User: The target is an aminomethyltransferase folate-binding domain-containing protein: MSSTEPRRTALDALHRSLGATMTDFAGWDMPLRYGSERDEHNAVRTKAGLFDLSHMGEITVFGPAAAALLDHALVGNISGVKSGRARYTMICGEDGGILDDLIVYRLGDTEYLVVANASNAQVVLDALVERSAGFDAEVRDDRDAYALLAVQGPESAGILASLTDADVAGLKYYAGLPGTVAGVPALVARTGYTGEDGFELFVKPAHAVELWQALTEAGEAAGLVPCGLSCRDTLRLEAGMPLYGNELSPSSRPSTPVSAGW

The starting binder is a nanobody, numbered sequentially along its chain: QVQLVESGGGLVQAGGSLRLSCAASGFSVSDHVLAWYRQAPGKEREWVAAIDGIDGTTKYADSVKGRFTISRDNAKNTVYLQMNSLKPEDTAVYYCYVVGPPGYWGQGTQVTVSA

Structure prediction before any mutation:
Amino acid sequence: MSSTEPRRTALDALHRSLGATMTDFAGWDMPLRYGSERDEHNAVRTKAGLFDLSHMGEITVFGPAAAALLDHALVGNISGVKSGRARYTMICGEDGGILDDLIVYRLGDTEYLVVANASNAQVVLDALVERSAGFDAEVRDDRDAYALLAVQGPESAGILASLTDADVAGLKYYAGLPGTVAGVPALVARTGYTGEDGFELFVKPAHAVELWQALTEAGEAAGLVPCGLSCRDTLRLEAGMPLYGNELSPSSRPSTPVSAGW
Amino acid sequence: QVQLVESGGGLVQAGGSLRLSCAASGFSVSDHVLAWYRQAPGKEREWVAAIDGIDGTTKYADSVKGRFTISRDNAKNTVYLQMNSLKPEDTAVYYCYVVGPPGYWGQGTQVTVSA
């Protein structure tokens, strides 16, 4: 694809066949909604929603000093995160700029998956590569290695449990473990952005359509619907912006990079 | 739900000191990464300092290193920013922020440093 056209996820043709309204977001042609944003939002709150998040910035950090590199590069004690767990943190510019808020999954003692917001993926990658100097660890751009599907809402655990022999009920919030979902190898994470219970499934792009269709079929009776970026944005804002007695103004919120990255 | 309330701003002469507080509710600061940001008139919001509530690890923007100290008091569920040797260019609204999906901002507190 030329540099003037948006990137497409492995699910692009499927989204169009479902009648999605498409939008350019962070250089990706993404489903904005499949029908009504309000109906999709309410489905996540009361039942379940299925999202394509494959536009997110996956970066693998691996090697004997991967934890030390991440402790150096990010805010916080990444080496203190238990294997199979995740932590939200930030990566900061040395000049006082924010580069991104991101999640780090500890997949093992020497392997970490960093997931940055789509709009900041290249900036985060470049910063991690630069900061890796002197560490016995490598930083790999894995944006093309993953598709990312999210199942979010009160019915999400039951839907996922019907497709896997992994212990979904026992998977802790902010945990991610390898498993098999509908015969597809996946990293199964109990993480999300909606404020509801939910899961994020990282798979090879070649399996994305198969996994989406299996989730759709398994979730039909539970009310699972496809959900676009519009309702993801309203769910995120609703969960993250508590109303107080004093009104918050738009000038008190950053427009980038922390608020626009999804 | 999550709330962050900043206090301690005010007017101070160059060379002076202020201590900002960020009282958190709806979550434990000991489980999260928190930060201070600031926004001067006509400028974009910039990161100032961050603290990992788990172990107290801190990071600072170059412009404030050696002058500002971020800290926490887990018993009070509060994050602080001690600002010493203040300069007129430190004049800004200072915001407390907690990292998460989504992140949460406080309403801000004004700091004005007169020459």
């Amino acid at each position: 694809m030329s540099s003037t056209e948006p990137r497409r996820t492995a699910l692009d043709a499927l989204h169009r066949s479902l009648g999605a309204t498409m939008t350019d977001f962070a250089g990706w042609d993404m489903p904005l909604r499949y029908g009504s944003e309000r109906d999709e939002h309410n489905a996540v709150r009361t039942k379940a929603g299925l999202f394509d998040l494959s536009h997110m910035g996956e970066i693998t950090v691996f090697g004997p000093a991967a934890a030390a590199l991440l402790d150096h590069a990010l805010v916080g004690n990444i080496s203190g995160v238990k294997s199979g767990r995740a932590r939200y943190t930030m990566i900061c510019g040395e000049d006082g700029g924010i580069l991104d808020d991101l999640i780090v999954y500890r997949l093992g003692d020497t392997e970490y998956l960093v997931v940055a917001n789509a709009s900041n993926a290249q900036v985060v990658l470049d910063a991690l590569v630069e900061r890796s100097a002197g560490f016995d660890a490598e930083v790999r751009d894995d944006r093309d290695a993953y598709a990312l599907l999210a199942v979010q809402g009160p019915e999400s655990a039951g839907i996922l449990a019907s497709l896997t022999d992994a212990d979904v009920a026992g998977l802790k919030y902010y945990a991610g473990l390898p498993g098999t979902v509908a015969g597809v190898p996946a990293l199964v994470a109990r993480t999300g952005y909606t404020g509801e219970d939910g899961f994020e499934l990282f798979v090879k792009p070649a399996h994305a359509v198969e996994l989406w269709q299996a989730l759709t079929e398994a979730g039909e009776a539970a009310g699972l619907v496809p959900c676009g970026l519009s309702c993801r944005d309203t769910l995120r804002l609703e969960a993250g912006m508590p109303l107080y007695g004093n009104e918050l103004s738009p000038s008190s919120r950053p427009s980038t990079p922390v608020s626009a990255g999804w | 739900q999550v709330q962050l309330v900043e206090s301690g701003g005010g007017l101070v002469q160059a060379g002076g000191s202020l201590r900002l507080s960020c009282a958190a509710s709806g979550f434990s600061v000991s489980d999260h990464v928190l930060a201070w940001y600031r926004q001067a008139p006509g400028k974009e919001r910039e990161w100032v300092a961050a603290i990992d509530g788990i172990d107290g690890t801190t990071k600072y923007a170059d412009s404030v290193k050696g002058r500002f100290t971020i800290s926490r008091d887990n018993a009070k569920n509060t994050v602080y920013l001690q600002m010493n040797s203040l300069k007129p260019e430190d004049t800004a609204v200072y915001y407390c922020y907690v990292v998460g999906p989504p992140g949460y901002w406080g309403q801000g507190t004004q700091v004005t440093v007169s020459a």

Where does it sit?

Advisor: Binder Val33, Tyr37 and Val99 gather around target Met90, on a strand. CDR2 lies along the target loop containing Val75, Gly76 and Asn77, near Arg87, while CDR3 reaches target Tyr88, Asp101 and Ala239. All structures and binding effects here are computed estimates, untested by experiment.

User: Each step alters the template, the best binder so far. Is binding better after Ala50 to Leu and Pro102 to Met?

Advisor: No, it's predicted to be far worse, with no reliable pose. Ala50 in CDR2 rests on target Val75, and Pro102 in CDR3 on target Ala239 and Gly240. Longer side chains may crowd either spot.

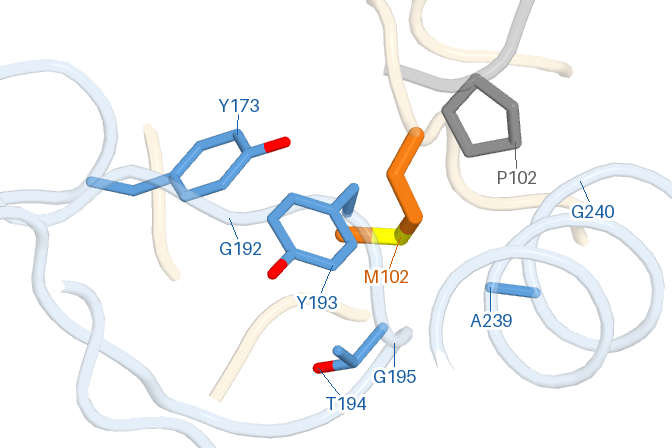
Pro102 to Met near target Tyr193, Ala239 and Gly240, with the old side chain gray, the new one orange and target residues blue. Throughout, dashed lines are the polar contacts of just the one model drawn; some don't hold up in repeat predictions, and the text doesn't count them.

User: Report the expected outcome of His32 to Phe, Leu34 to Val and Ile54 to Tyr.

Advisor: Likely much impaired, with no dependable placement. Of these template residues, only Ile54 has a steady contact, with target Arg87. The contacts don't explain the drop.

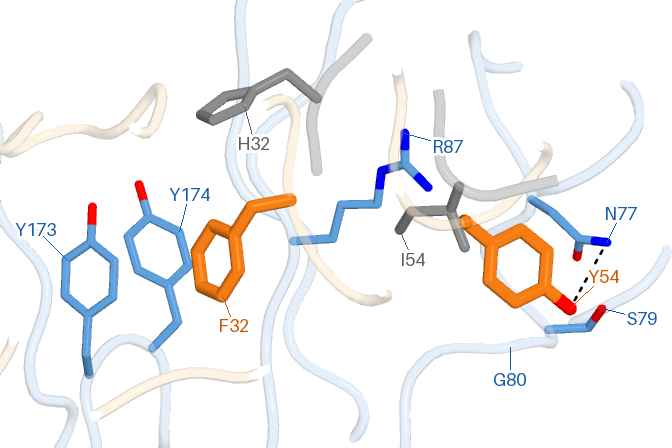
Ile54 to Tyr and His32 to Phe near target Arg87 and Tyr174.

User: Categorise Ser28 to Thr, Asp52 to Ser and Pro102 to Ile.

Advisor: Strongly affinity-reducing, by prediction, and the pose is uncertain. Ser28 has no steady contact, but Asp52 hydrogen-bonds to target Asn77's backbone and Pro102 meets target Ala239. Disturbing both loops together may be the cost.

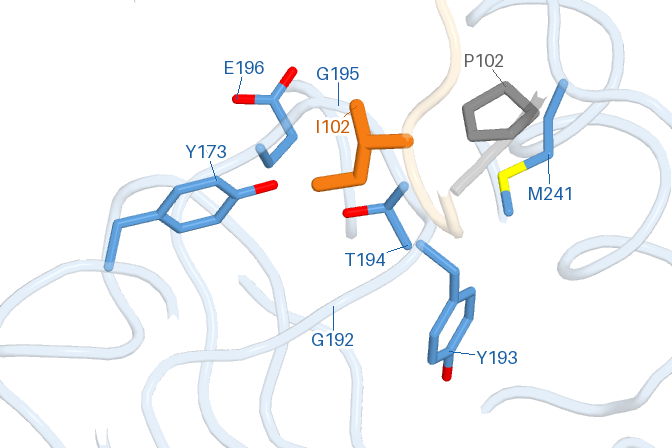
Pro102 to Ile near target Tyr193, Gly195 and Met241.

User: Do Ile54 to Gly, Val99 to Ala and Pro102 to Ile make a weaker or stronger partner?

Advisor: Neither, as modelled, so the template stays. Gly54 gives up target Arg87, Ala99 keeps target Met90 but loses Tyr88 and Thr89, and Ile102 retains target Ala239. The contacts don't show why these losses are tolerated.

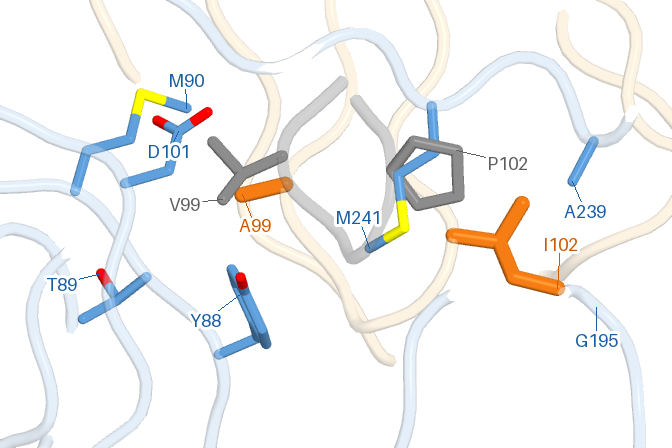
Pro102 to Ile and Val99 to Ala near target Tyr88, Met90 and Ala239.

User: Is binding better after Asp55 to Thr, Pro102 to Asn and Gly103 to Ser?

Advisor: Predicted better, yes, and this becomes the template. Asn102's amide hydrogen-bonds to target Tyr193's backbone, which proline's side chain cannot do. Thr55 still touches target Asn77 without the old hydrogen bond, and Ser103 only grazes target Gly240. The pose shifts too, bringing binder Trp47 onto target Ile98, so the credit can't be assigned.

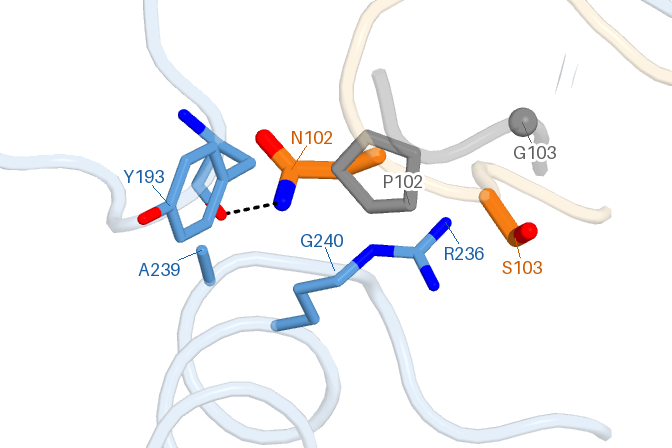
Pro102 to Asn and Gly103 to Ser near target Tyr193, Ala239 and Gly240.

User: What is expected from His32 to Phe and Thr55 to Asp?

Advisor: Likely impaired binding. Phe32 settles against target Tyr173 and Tyr174, where histidine only brushed target Arg87, and Asp55 regains its hydrogen bond to target Asn77. But the binder adopts a different pose, so these local gains needn't mean a better overall fit.

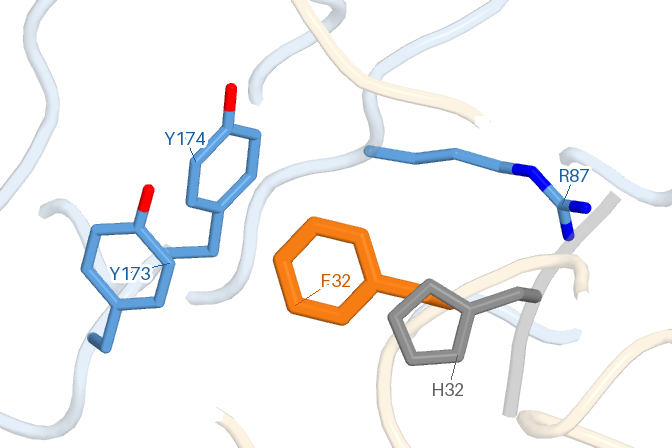
His32 to Phe near target Arg87, Tyr173 and Tyr174.

User: Categorise Ile54 to Tyr with Thr55 to Asp.

Advisor: Affinity-reducing, as computed. The pose shifts, and position 54's hold on target Arg87 and position 55's on target Asn77 both become marginal. This step and the previous one put Asp55 close to binder Asp52, so neighbouring negative charges may be a burden.

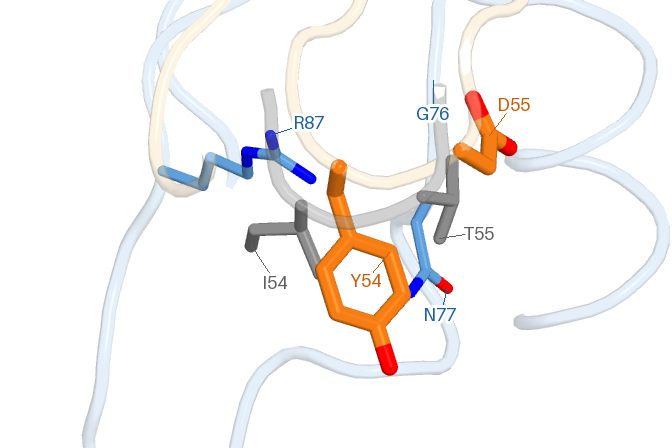
Ile54 to Tyr and Thr55 to Asp near target Gly76, Asn77 and Arg87.

User: Weaker or stronger with Asp52 to Ser and Pro101 to Leu?

Advisor: Much weaker, the prediction suggests, with no convincing pose. In this template Asp52 forms a salt bridge with target Arg87, and Pro101 lies against target Tyr88. The pair removes both that charge and a ring that probably stiffens CDR3.

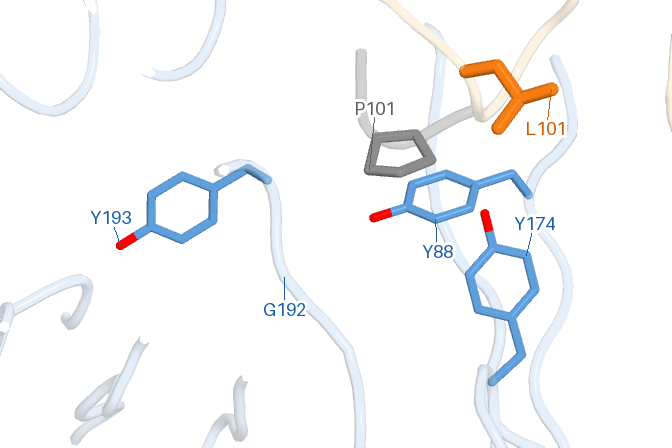
Pro101 to Leu near target Tyr88 and Tyr193, with the variant overlaid on the earlier pose.

User: Is binding better after Asp52 to Ser and Thr55 to Asp?

Advisor: Yes, it's modelled as better, and both carry forward. Ser52 barely reaches the target, while Asp55 takes over the salt bridge to target Arg87 and the hydrogen bond to Asn77's backbone. Binder Thr57 and Lys59 gain hydrogen bonds to the backbone of target Gly76 and His72, respectively. One well-placed carboxylate seems to suit this loop.

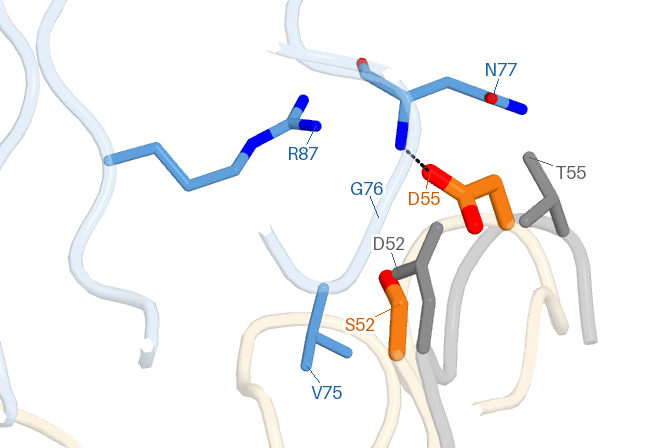
Asp52 to Ser and Thr55 to Asp near target Gly76, Asn77 and Arg87.

User: Report the expected outcome of Ile54 to Gly and Val99 to Ile.

Advisor: Likely far below the template, without a trustworthy pose. Gly54 removes the side chain touching target Arg87, though an earlier combination tolerated that. Val99 fits among target Tyr88, Thr89, Met90 and Asp101, where even one extra carbon may be too much.

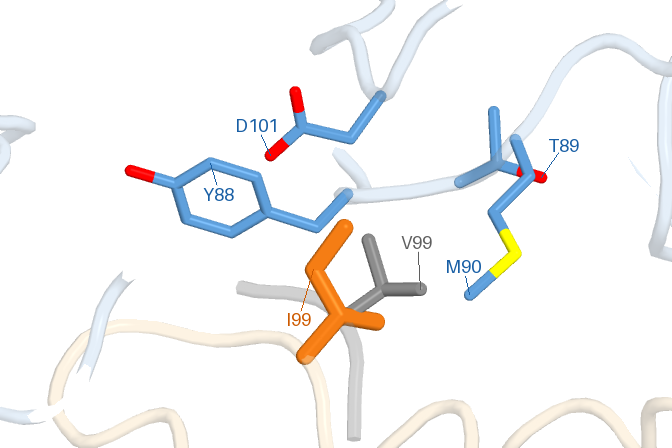
Val99 to Ile near target Tyr88, Thr89, Met90 and Asp101.

User: Categorise Ala50 to Ile, Lys59 to Ile and Tyr104 to Asp.

Advisor: Predicted to be sharply affinity-reducing, with the placement unresolved. Ile50 adds bulk beside target Val75, Ile59 cannot make lysine's hydrogen bond to target His72, and Asp104 removes a ring lying on target Ala239 and Gly240. Any could be responsible.

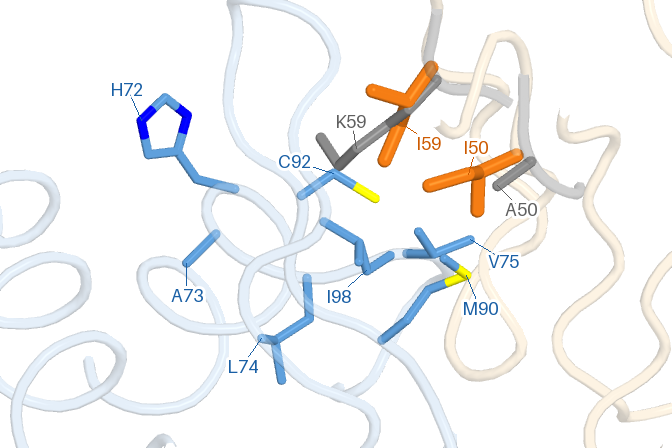
Lys59 to Ile and Ala50 to Ile near target His72, Val75 and Met90, with the variant overlaid on the earlier pose.

User: Do Ser28 to Thr, His32 to Phe and Ile54 to Tyr give a weaker or stronger partner?

Advisor: Apparently neither, in the prediction, so the template stands. Thr28 makes no steady contact and Tyr54 keeps target Arg87. With a shift in pose, Phe32 meets target Met241 where histidine grazed Tyr174, while binder Tyr104 loses target Gly240. Gains and losses may cancel.

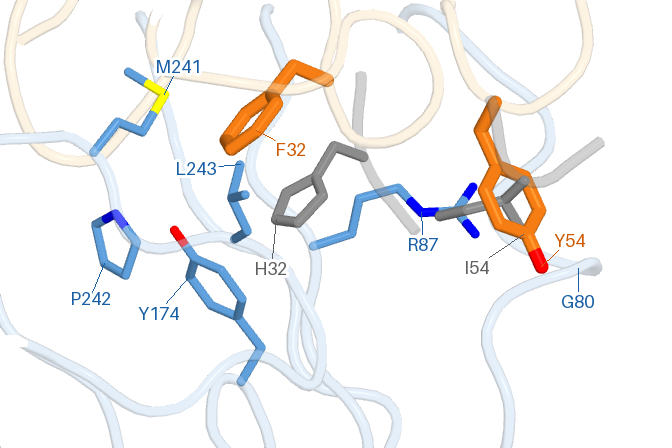
Ile54 to Tyr and His32 to Phe near target Arg87, Tyr174 and Met241.

User: Is binding better after Ile51 to Tyr and Asp55 to Thr?

Advisor: No, it's computed to be far worse. Tyr51 loses isoleucine's light touch on target Val75. The binder takes a different pose, with Thr55 hydrogen-bonding to target Glu238, away from Asn77 and Arg87. With Ser52 in place, losing Asp55 leaves neither position acidic, which may unmoor CDR2.

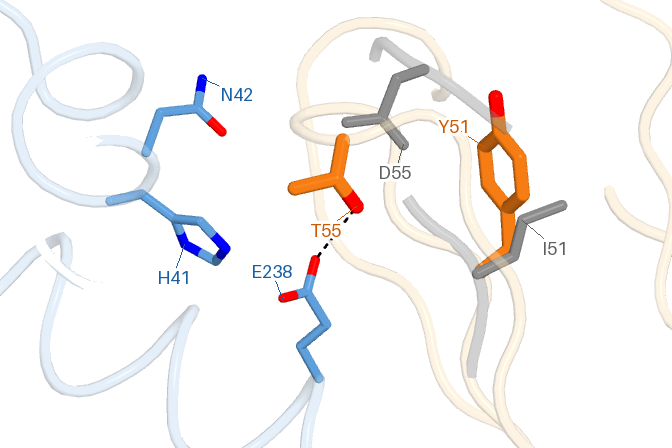
Asp55 to Thr and Ile51 to Tyr near target His41, Asn42 and Glu238, with the old binder overlaid on the new pose.

User: What is expected from Asp55 to Asn, Pro101 to Leu and Ser103 to Tyr?

Advisor: Likely much impaired binding, with no settled pose. Asn55 lacks the charge to pair with target Arg87, Leu101 replaces the proline on target Tyr88, and Tyr103 adds bulk where serine just skims target Asp101 and Gly240. Their effects can't be separated.

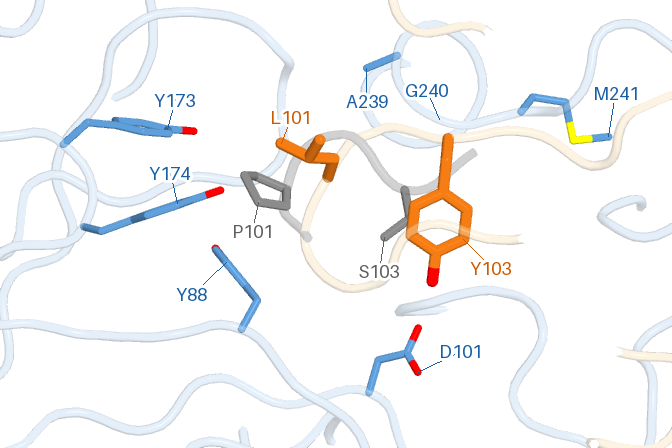
Pro101 to Leu and Ser103 to Tyr near target Tyr88, Asp101 and Gly240, with the variant overlaid on the earlier pose.

User: Categorise His32 to Phe, Leu34 to Val and Ile54 to Tyr on the current template.

Advisor: Affinity-enhancing, by prediction, and all are kept. The contacts hardly change and don't explain it: Phe32 grazes target Tyr174, Tyr54 lies on target Arg87, and Val34 has no steady contact. The same trio fares far worse on the starting binder, so context matters. With Thr28 and the original Leu34, the two aromatics bring no gain, hinting that Val34 may help from within the fold.

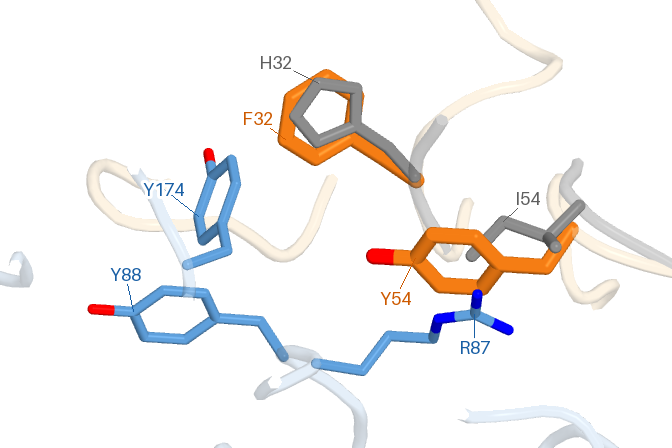
Ile54 to Tyr and His32 to Phe near target Arg87, Tyr88 and Tyr174.

User: Weaker or stronger with Ala50 to Pro and Ser103 to Ala?

Advisor: Stronger, it appears from the modelling, making this the template. Pro50 keeps target Val75 and adds Met90, so its compact ring may fill space that leucine or isoleucine would overfill. Ala103 gives up serine's hydrogen bond to target Asp101. Binder Trp47 gains hydrogen bonds to the backbone of target Gly93 and Gly97, and binder Asp62 leaves target Glu94, losing a backbone bond but perhaps easing repulsion. Neither substitution is isolated.

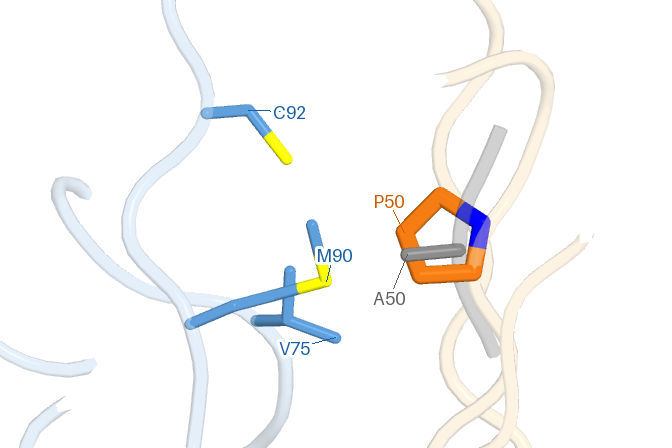
Ala50 to Pro near target Val75, Met90 and Cys92.

User: Is binding better after Val33 to Phe and Val99 to His?

Advisor: No, it's predicted to be far worse, and no clear pose emerges. Both valines sit against target Thr89 and Met90, where rings probably don't fit.

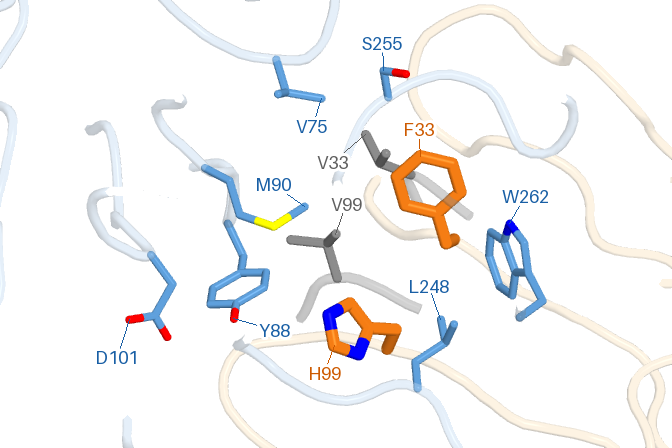
Val99 to His and Val33 to Phe near target Val75, Tyr88, Met90 and Asp101.

User: Which design comes out best overall?

Advisor: The one carrying Phe32, Val34, Pro50, Ser52, Tyr54, Asn102 and Ala103, with Asp55 restored. It is predicted to bind far better than the start, with a confidently modelled interface: QVQLVESGGGLVQAGGSLRLSCAASGFSVSDFVVAWYRQAPGKEREWVAPISGYDGTTKYADSVKGRFTISRDNAKNTVYLQMNSLKPEDTAVYYCYVVGPNAYWGQGTQVTVSA

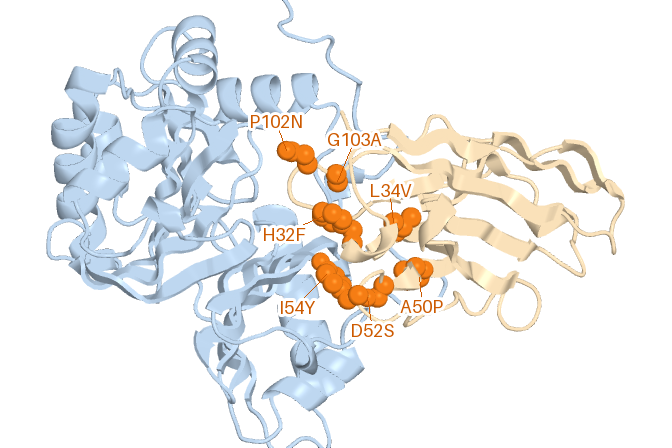
The final complex, with the target pale blue, the binder pale orange and side chains that differ from the start as orange spheres.

User: What does this target want from a binder?

Advisor: The predictions favor compact nonpolar side chains around target Val75 and Met90, supplied by binder Val33, Pro50 and Val99, with Pro101 against target Tyr88. They favor an aspartate in CDR2, best at 55 with Ser52 nearby. In the final model it hydrogen-bonds to target Asn77, though its salt bridge to Arg87 doesn't persist.

Binder aromatics complete the interface: Trp47 along the target loop from Cys92 to Gly97, Tyr37 on target Ile98, and Tyr97 and Tyr104 hydrogen-bonding to target Asp101 and Ala239's backbone, respectively. Phe32 and Tyr54 meet target Tyr174 and Arg87, but are favored only in the right combination.

The predictions argue against larger side chains at 33 and 99, leucine or isoleucine at 50, leucine at 101, and leaving both 52 and 55 uncharged. Each warning rests on combined substitutions, so none is established alone.